The target is a pyridoxamine 5'-phosphate oxidase family protein.

Target sequence: MLTDPRGLRELTADEALRRLGGVPVGRIVFTSNALPTIRPVNHRLVDGAVVLRCHGGAAVLGAVGQVVAYEADEIDLASRLAWSVIATGIAGEVSDPDELAQLERLVEPWLAHDMTHTIRIRPQLVTGFEVIAADQPTDARHPPPMGESMLAQPG

Starting minibinder sequence: NKVESRAERLEQRRKDQEGAAKLLELKEKGLLTVRVKPDGTIVARMTDENGKPHVIRKKFIHGFNEDLLAVMAQLAKILQ

Structure prediction before any mutation:
Amino acid sequence: MLTDPRGLRELTADEALRRLGGVPVGRIVFTSNALPTIRPVNHRLVDGAVVLRCHGGAAVLGAVGQVVAYEADEIDLASRLAWSVIATGIAGEVSDPDELAQLERLVEPWLAHDMTHTIRIRPQLVTGFEVIAADQPTDARHPPPMGESMLAQPG
Amino acid sequence: NKVESRAERLEQRRKDQEGAAKLLELKEKGLLTVRVKPDGTIVARMTDENGKPHVIRKKFIHGFNEDLLAVMAQLAKILQ
């Protein structure tokens, strides 16, 4: 739960994409038969684009050619820190063999089945925010101002 | 028949995607901004293809993704 009066800070597009690229799972939102459809997927951020792979017949293939939204977040209940990002763009299937070979080396397979399709979303609109736990007086993390954040653990 | 035909569903999908694509074109032209205020209000400002301004404000409470997507869908519907 977001709590007032904690700091809610809007992320820049670059910050938001870095957060999105720092987690392995997100959700693609697209339309199937005129209904909104949400599918959790594994992804990588490659050259600023969201890349995912799927098996033939996967529901997510219905997103190809659509304007889609791709969402990722992290919530750490112990620290009360969170962020959420949505990247909007057109989903396309990657078919160039040289691109496929390059992307295949970057995106590890998650299942034993062949992943025969690669979908790429180039973000055109990126919106995101983070929650700053400014009202935690007992936060044991008081590093030097230029030190590393004690929140480096992905959630 | 009260159930939309397959052709009608496909046509509505085409219209929805056309509106969404136009929305992204407006973003590229600097005619769409989407901001999140510190109090959790999403503010979307769009100038449509006819030069008409549109402003949508929606405070998210429990789902930033749901509320942002609703705002974007509303704007895309306007562009159909």

All structures here are predicted, and each statement about binding is computed from their interfaces rather than measured.

## Variant 1: N65L

What happens when Asn65, in the binder's second helix, becomes leucine?

Prediction: N65L is predicted to diminish binding. Asn65 rests against the target's Glu71 and Ile86. Leucine is similar in size but nonpolar, and the model cannot place this variant reliably, so the contacts leave the loss unexplained. The starting design remains the best design so far.

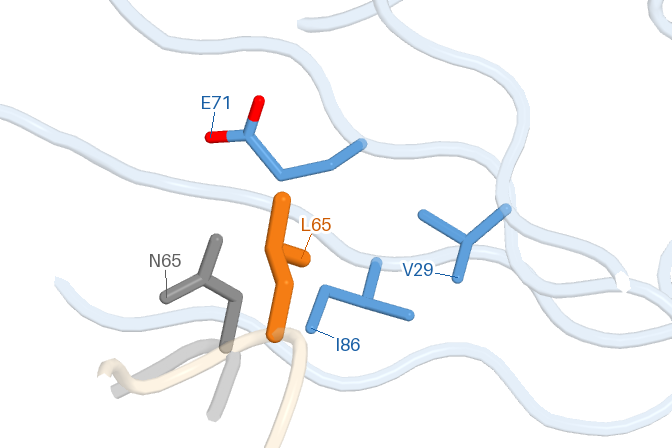
N65L near target Val29, Glu71 and Ile86, with the old side chain gray, the new one orange and target residues blue. Throughout, dashed lines are the polar contacts of just the one model drawn; the text counts only contacts that most of the models share.

## Variant 2: E28T

How does threonine fare in place of Glu28, in the binder's first helix?

Prediction: With E28T, predicted binding is weaker. Glu28 only grazes target Gln124, yet the variant's placement becomes uncertain. Threonine branches close to the backbone and may suit the helix less well. Glu28 stays.

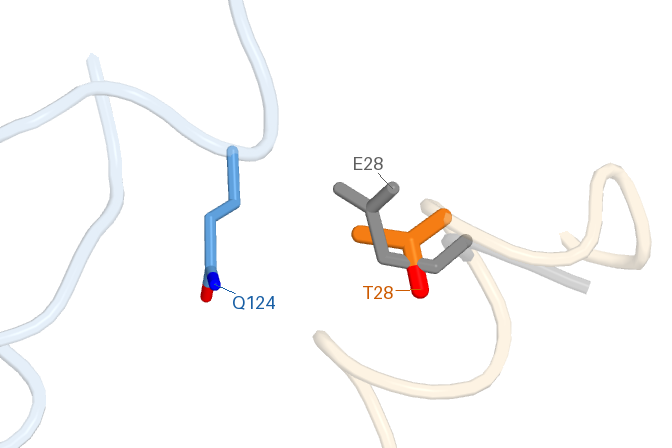
E28T beside target Gln124.

## Variant 3: Q17Y

What if Gln17, in the binder's first helix, becomes tyrosine?

Prediction: The Q17Y variant is less likely to bind, by the model. Gln17 lies against target Gln66 and Val67 and hydrogen-bonds to the Val67 backbone. With tyrosine, no dependable arrangement emerges, perhaps because the bulky ring cannot reproduce that bond. Gln17 is kept.

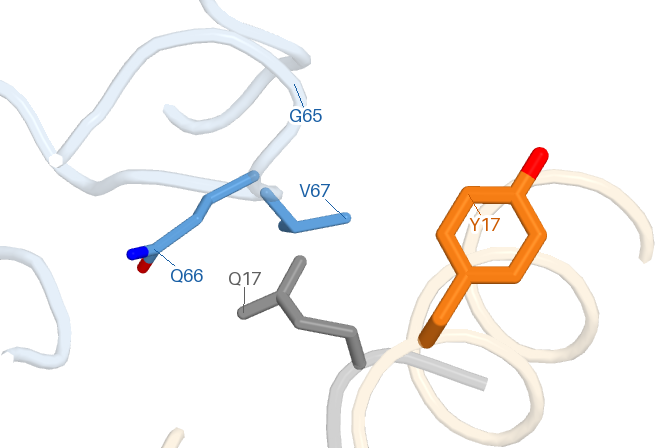
Q17Y laid onto the earlier design's pose, with target Gly65, Gln66 and Val67.

## Variant 4: K37H

Does it matter whether position 37, on the binder's first strand, holds lysine or histidine?

Prediction: K37H leaves predicted binding about the same. Both side chains merely brush target Leu8, which suggests that neither adds much to the interface. The mutation is not carried forward.

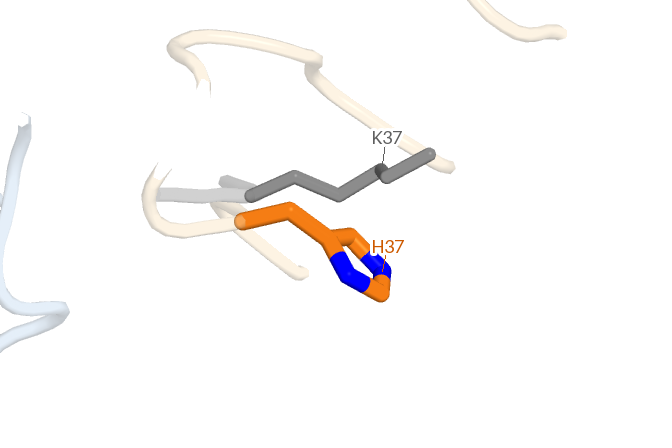
K37H, with no target residue close enough to be drawn.

## Variant 5: F60I

What follows from replacing Phe60, in a binder loop, with isoleucine?

Prediction: F60I makes little difference to predicted binding. Phe60 leans on target Phe129, whereas the smaller isoleucine has no consistent contact with the target. The contact between the rings therefore seems dispensable, but with nothing gained, Phe60 remains.

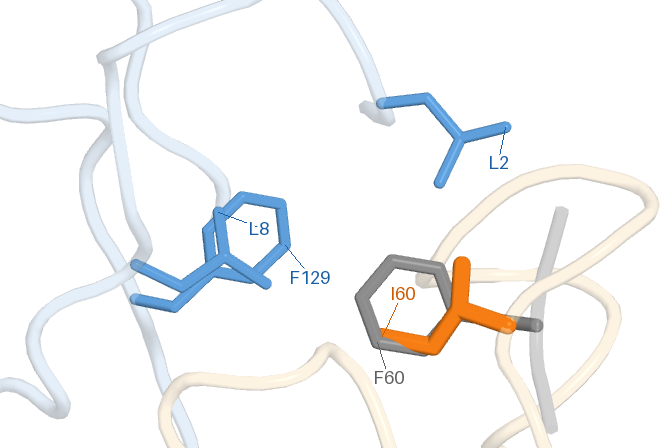
F60I with target Leu2, Leu8 and Phe129.

## Variant 6: M72Y

How does the binder respond to tyrosine at Met72, in its second helix?

Prediction: M72Y weakens predicted binding. Met72 sits against target Leu125, and the variant has no clear docking position. Flexible methionine may adapt to this nonpolar neighbor in a way that a rigid ring with a polar tip cannot. Met72 stays.

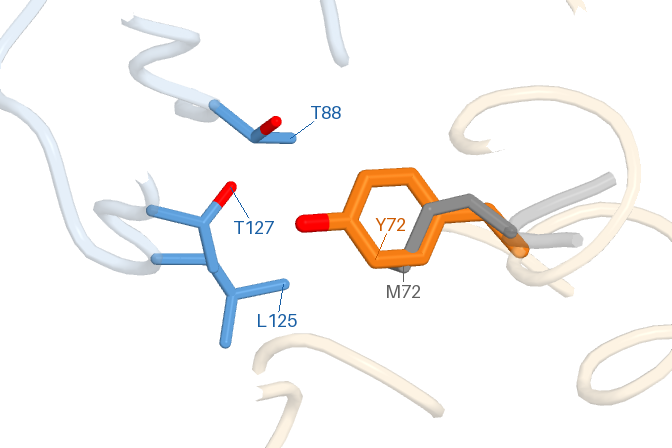
M72Y with target Thr88, Leu125 and Thr127.

## Variant 7: F64N

What does asparagine do in place of Phe64, in the binder's second helix?

Prediction: F64N is predicted to diminish binding. Phe64 spans target Ser84, Ile86, Thr127 and Phe129, all on strands. With asparagine, the model is unsure where the binder sits. A small polar amide probably cannot cover this broad patch, and the mutation is dropped.

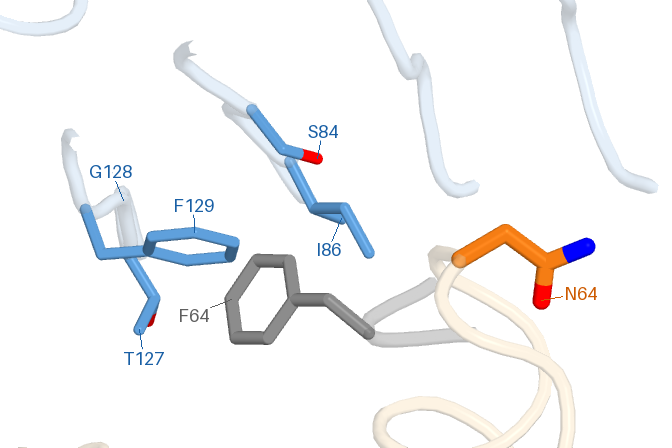
F64N laid onto the earlier design's pose, with target Ser84, Ile86, Thr127 and Phe129.

## Variant 8: F64Y

What if the binder's Phe64 becomes tyrosine instead?

Prediction: Predicted binding is weaker with F64Y. The ring is retained, but its contacts around target Ile86 and Phe129 can no longer be assigned with confidence. The added hydroxyl may lack room or a hydrogen-bond partner. Phe64 is kept.

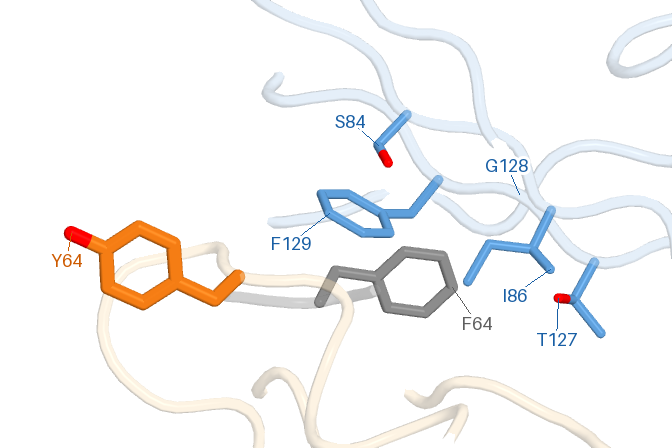
F64Y with target Ser84, Ile86, Thr127 and Phe129.

## Variant 9: K27R

How does arginine compare with Lys27, in the binder's first helix?

Prediction: By the model, K27R makes the design less likely to bind. Lys27 lies along target Leu125, while the arginine variant finds no convincing fit. Both residues are positive, so the cause may be arginine's broader tip. Lys27 remains.

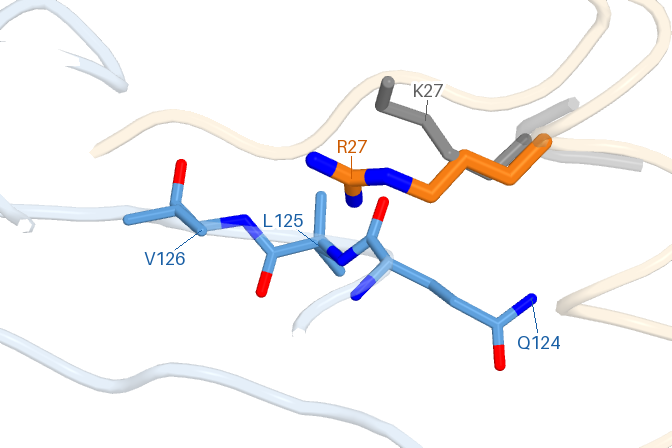
K27R laid onto the earlier design's pose, with target Gln124, Leu125 and Val126.

## Variant 10: F60W

What is the effect of tryptophan at the binder's loop residue Phe60?

Prediction: F60W is predicted to diminish binding. A complex in which Phe60 meets target Phe129 gives way to an uncertain one. Since isoleucine is tolerated, this position may accept a smaller side chain more readily than a larger one. Phe60 stays.

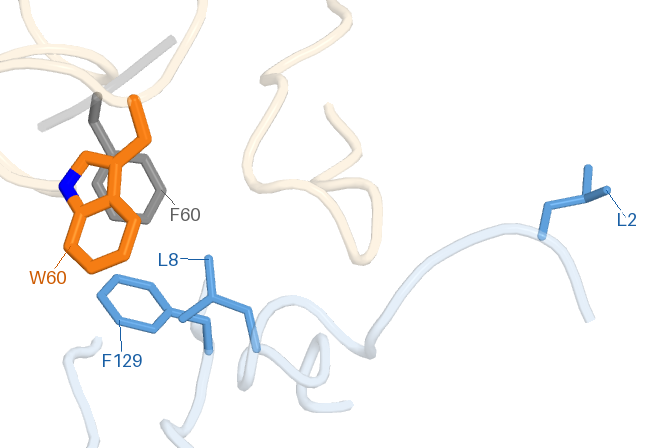
F60W with target Leu2, Leu8 and Phe129.

## Variant 11: F64S

How does serine fare at the binder's Phe64?

Prediction: F64S gives weaker predicted binding. Serine is too small to span target Ser84, Ile86, Thr127 and Phe129, and the binder's position is unresolved. Together with asparagine and tyrosine, it suggests that this patch favors a large, wholly nonpolar side chain. The starting design is still the best design so far.

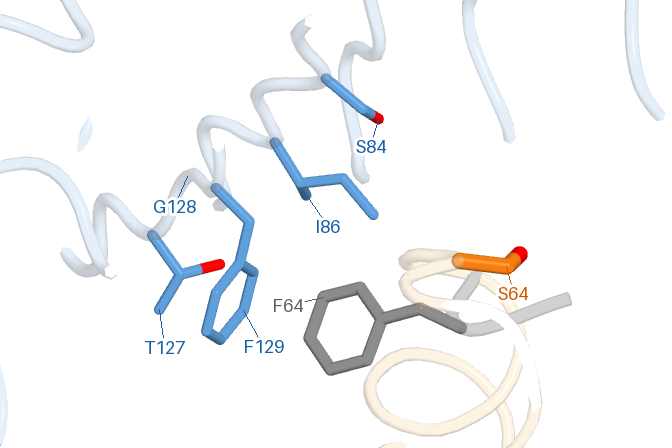
F64S with target Ser84, Ile86, Thr127 and Phe129.

## Variant 12: A21K

What happens when Ala21, in the binder's first helix, becomes lysine?

Prediction: A21K is predicted to boost binding. Alanine scarcely reaches target Val67, whereas lysine lies against it and hydrogen-bonds to the backbone of target Gly65. A long nonpolar stem ending in a hydrogen-bond donor plausibly suits both neighbors. This variant becomes the best design so far.

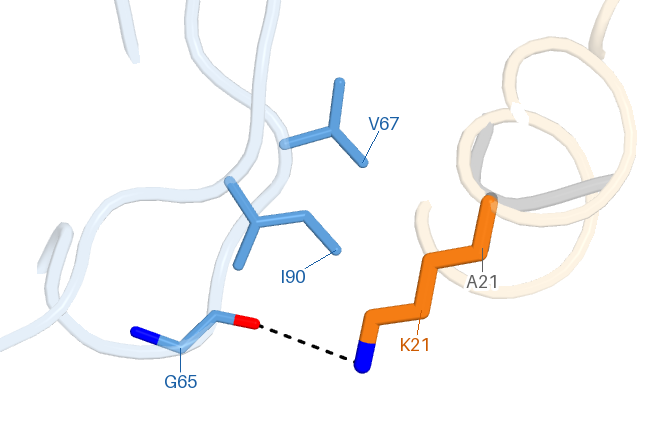
A21K with target Gly65, Val67 and Ile90.

## Variant 13: N65L

With Lys21 in the binder, what does leucine do in place of its Asn65?

Prediction: N65L now makes predicted binding far stronger. In the A21K design, Asn65 touches target Glu71 and Ile86 and hydrogen-bonds to Glu71 and Ser84. Leucine gives up those bonds, still touches Glu71 and Ile86, and reaches target Val29. Nearby, binder Leu68 loses contact with target Thr127.

The added nonpolar contact may outweigh the lost bonds. Because the same mutation is unfavorable in the starting design, its benefit appears to depend on Lys21, perhaps through a steadier placement of the binder. A21K/N65L is carried forward.

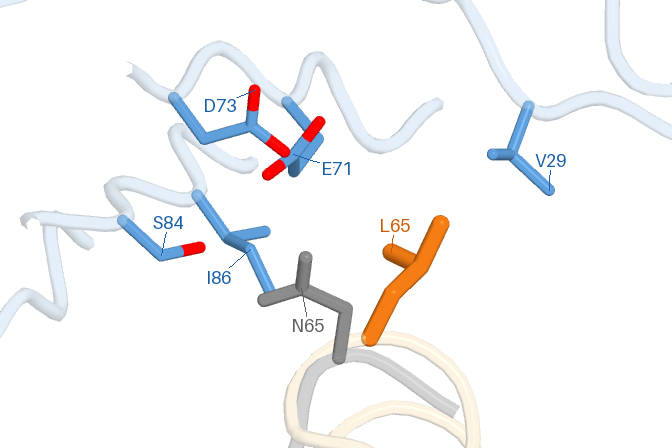
N65L with target Val29, Glu71, Ser84 and Ile86.

## Variant 14: V34Y

What if Val34, on the binder's first strand, becomes tyrosine?

Prediction: The V34Y variant is far less likely to bind, by the model. Val34 nestles against target Leu125, and tyrosine yields no trustworthy complex. The ring may crowd this spot and displace the strand, whose Val36 backbone hydrogen-bonds to target Glu10. Val34 is kept.

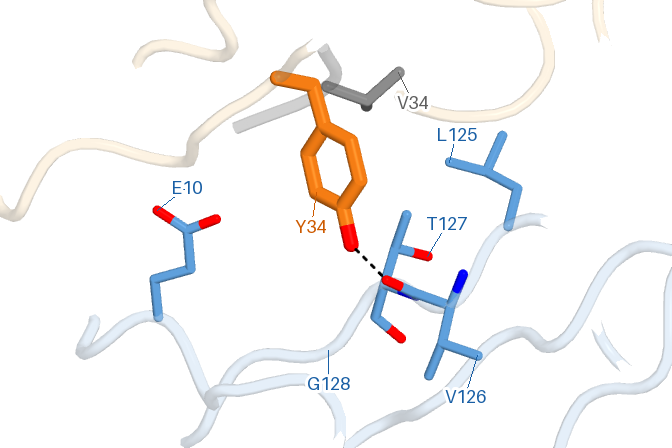
V34Y with target Glu10, Leu125, Val126 and Thr127.

## Variant 15: L68F

How does phenylalanine compare with Leu68, in the binder's second helix?

Prediction: Predicted binding is stronger with L68F. Both residues rest on target Ile86, so no new partner explains the gain. The larger, flat ring may cover that nonpolar surface more fully. A21K/N65L/L68F becomes the best design so far.

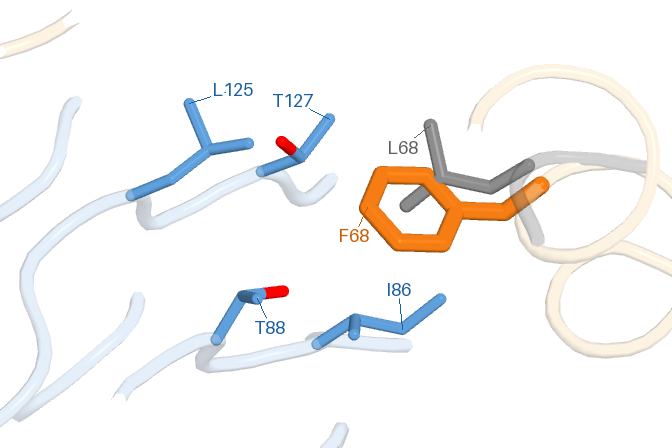
L68F with target Ile86, Thr88, Leu125 and Thr127.

## Variant 16: L65H

What follows from changing the binder's Leu65 to histidine?

Prediction: L65H is predicted to diminish binding. Leucine presses against target Val29, Glu71 and Ile86, while histidine only skims the latter two. Binder Phe68 gains contact with target Thr127, but binder Phe64 loses contact with target Val85. In this design, the polar ring probably fits the patch less closely. Leu65 stays.

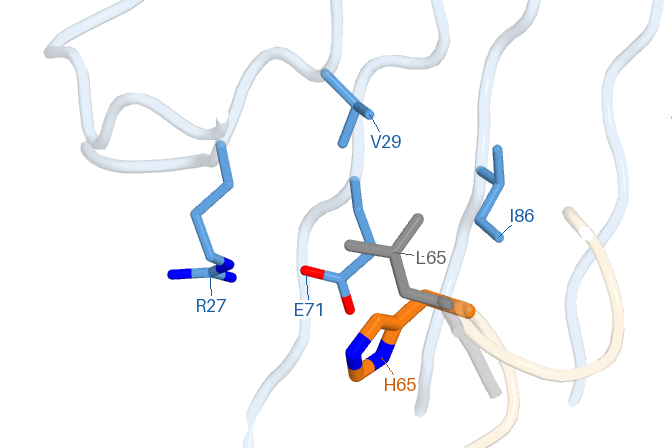
L65H with target Arg27, Val29, Glu71 and Ile86.

## Variant 17: R35A

What happens when Arg35, on the binder's first strand, becomes alanine?

Prediction: With R35A, predicted binding is essentially unchanged. Arg35 lies against target Glu10, though without the salt bridge it forms in the starting design. Alanine hardly reaches Glu10, so the long positive side chain seems to add little here. The mutation is not adopted.

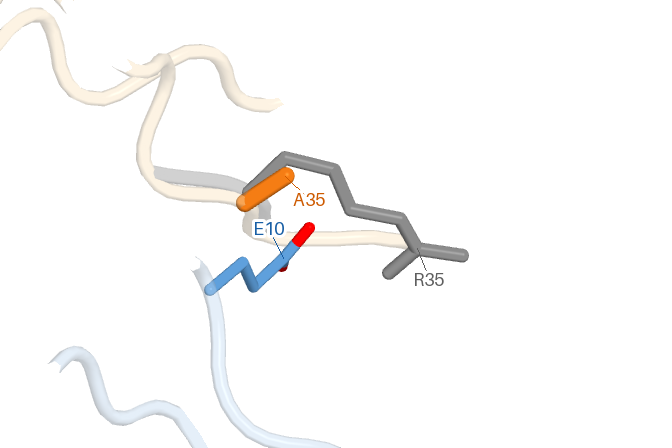
R35A beside target Glu10.

## Variant 18: R35K

And what if the binder's Arg35 becomes lysine?

Prediction: The R35K variant is about as likely to bind, by the model. Lysine preserves both the positive charge and the contact with target Glu10. As with alanine, the result points to a tolerant position. Arg35 remains.

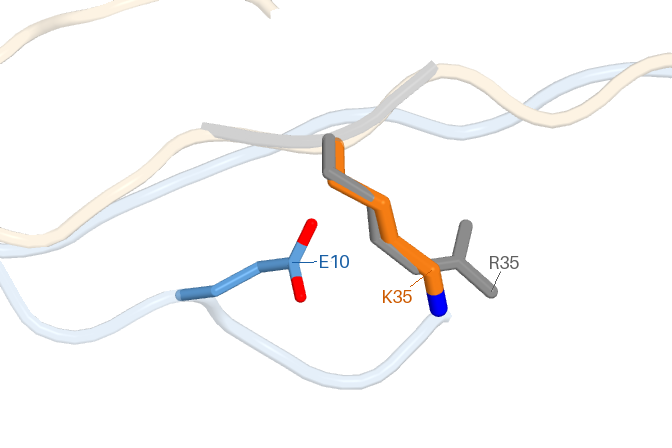
R35K beside target Glu10.

## The final design

The best design overall carries A21K/N65L/L68F. Its predicted binding is far stronger than that of the starting design, and its interface is modelled with confidence.

Final sequence: NKVESRAERLEQRRKDQEGAKKLLELKEKGLLTVRVKPDGTIVARMTDENGKPHVIRKKFIHGFLEDFLAVMAQLAKILQ

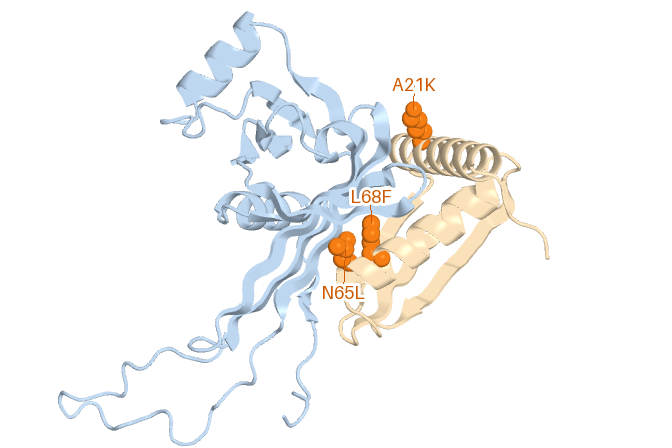
The whole final complex, with the target pale blue, the binder pale orange and the A21K/N65L/L68F side chains as orange spheres.

## What this target wants from a binder

The predictions favor a nonpolar face on the binder's second helix, set against the target's strands. Binder Phe64 covers the patch around target Ile86 and Phe129, and Phe68 adds a second ring on Ile86. Binder Leu65 and Leu69 meet target Val29, while flexible Met72 meets target Leu125.

On the binder's first helix, they favor side chains that lie against target Val67 and can hydrogen-bond to nearby backbone: glutamine at 17 and lysine at 21. The Lys21 contacts appear when it is introduced but are not among the final model's main contacts. The binder's first strand contributes a compact Val34 and backbone hydrogen bonds from Val36 to target Glu10 and from the adjoining Pro38 to target Leu8. Binder positions 35 and 37 tolerate the substitutions tried, and 60 accepts isoleucine.

The predictions disfavor tyrosine at binder positions 17, 72 and especially 34, as well as arginine at 27, threonine at 28, tryptophan at 60, polar groups at 64 and histidine at 65. Most of these are tested only in the starting design, and context matters: leucine at 65 is favored only once Lys21 is present.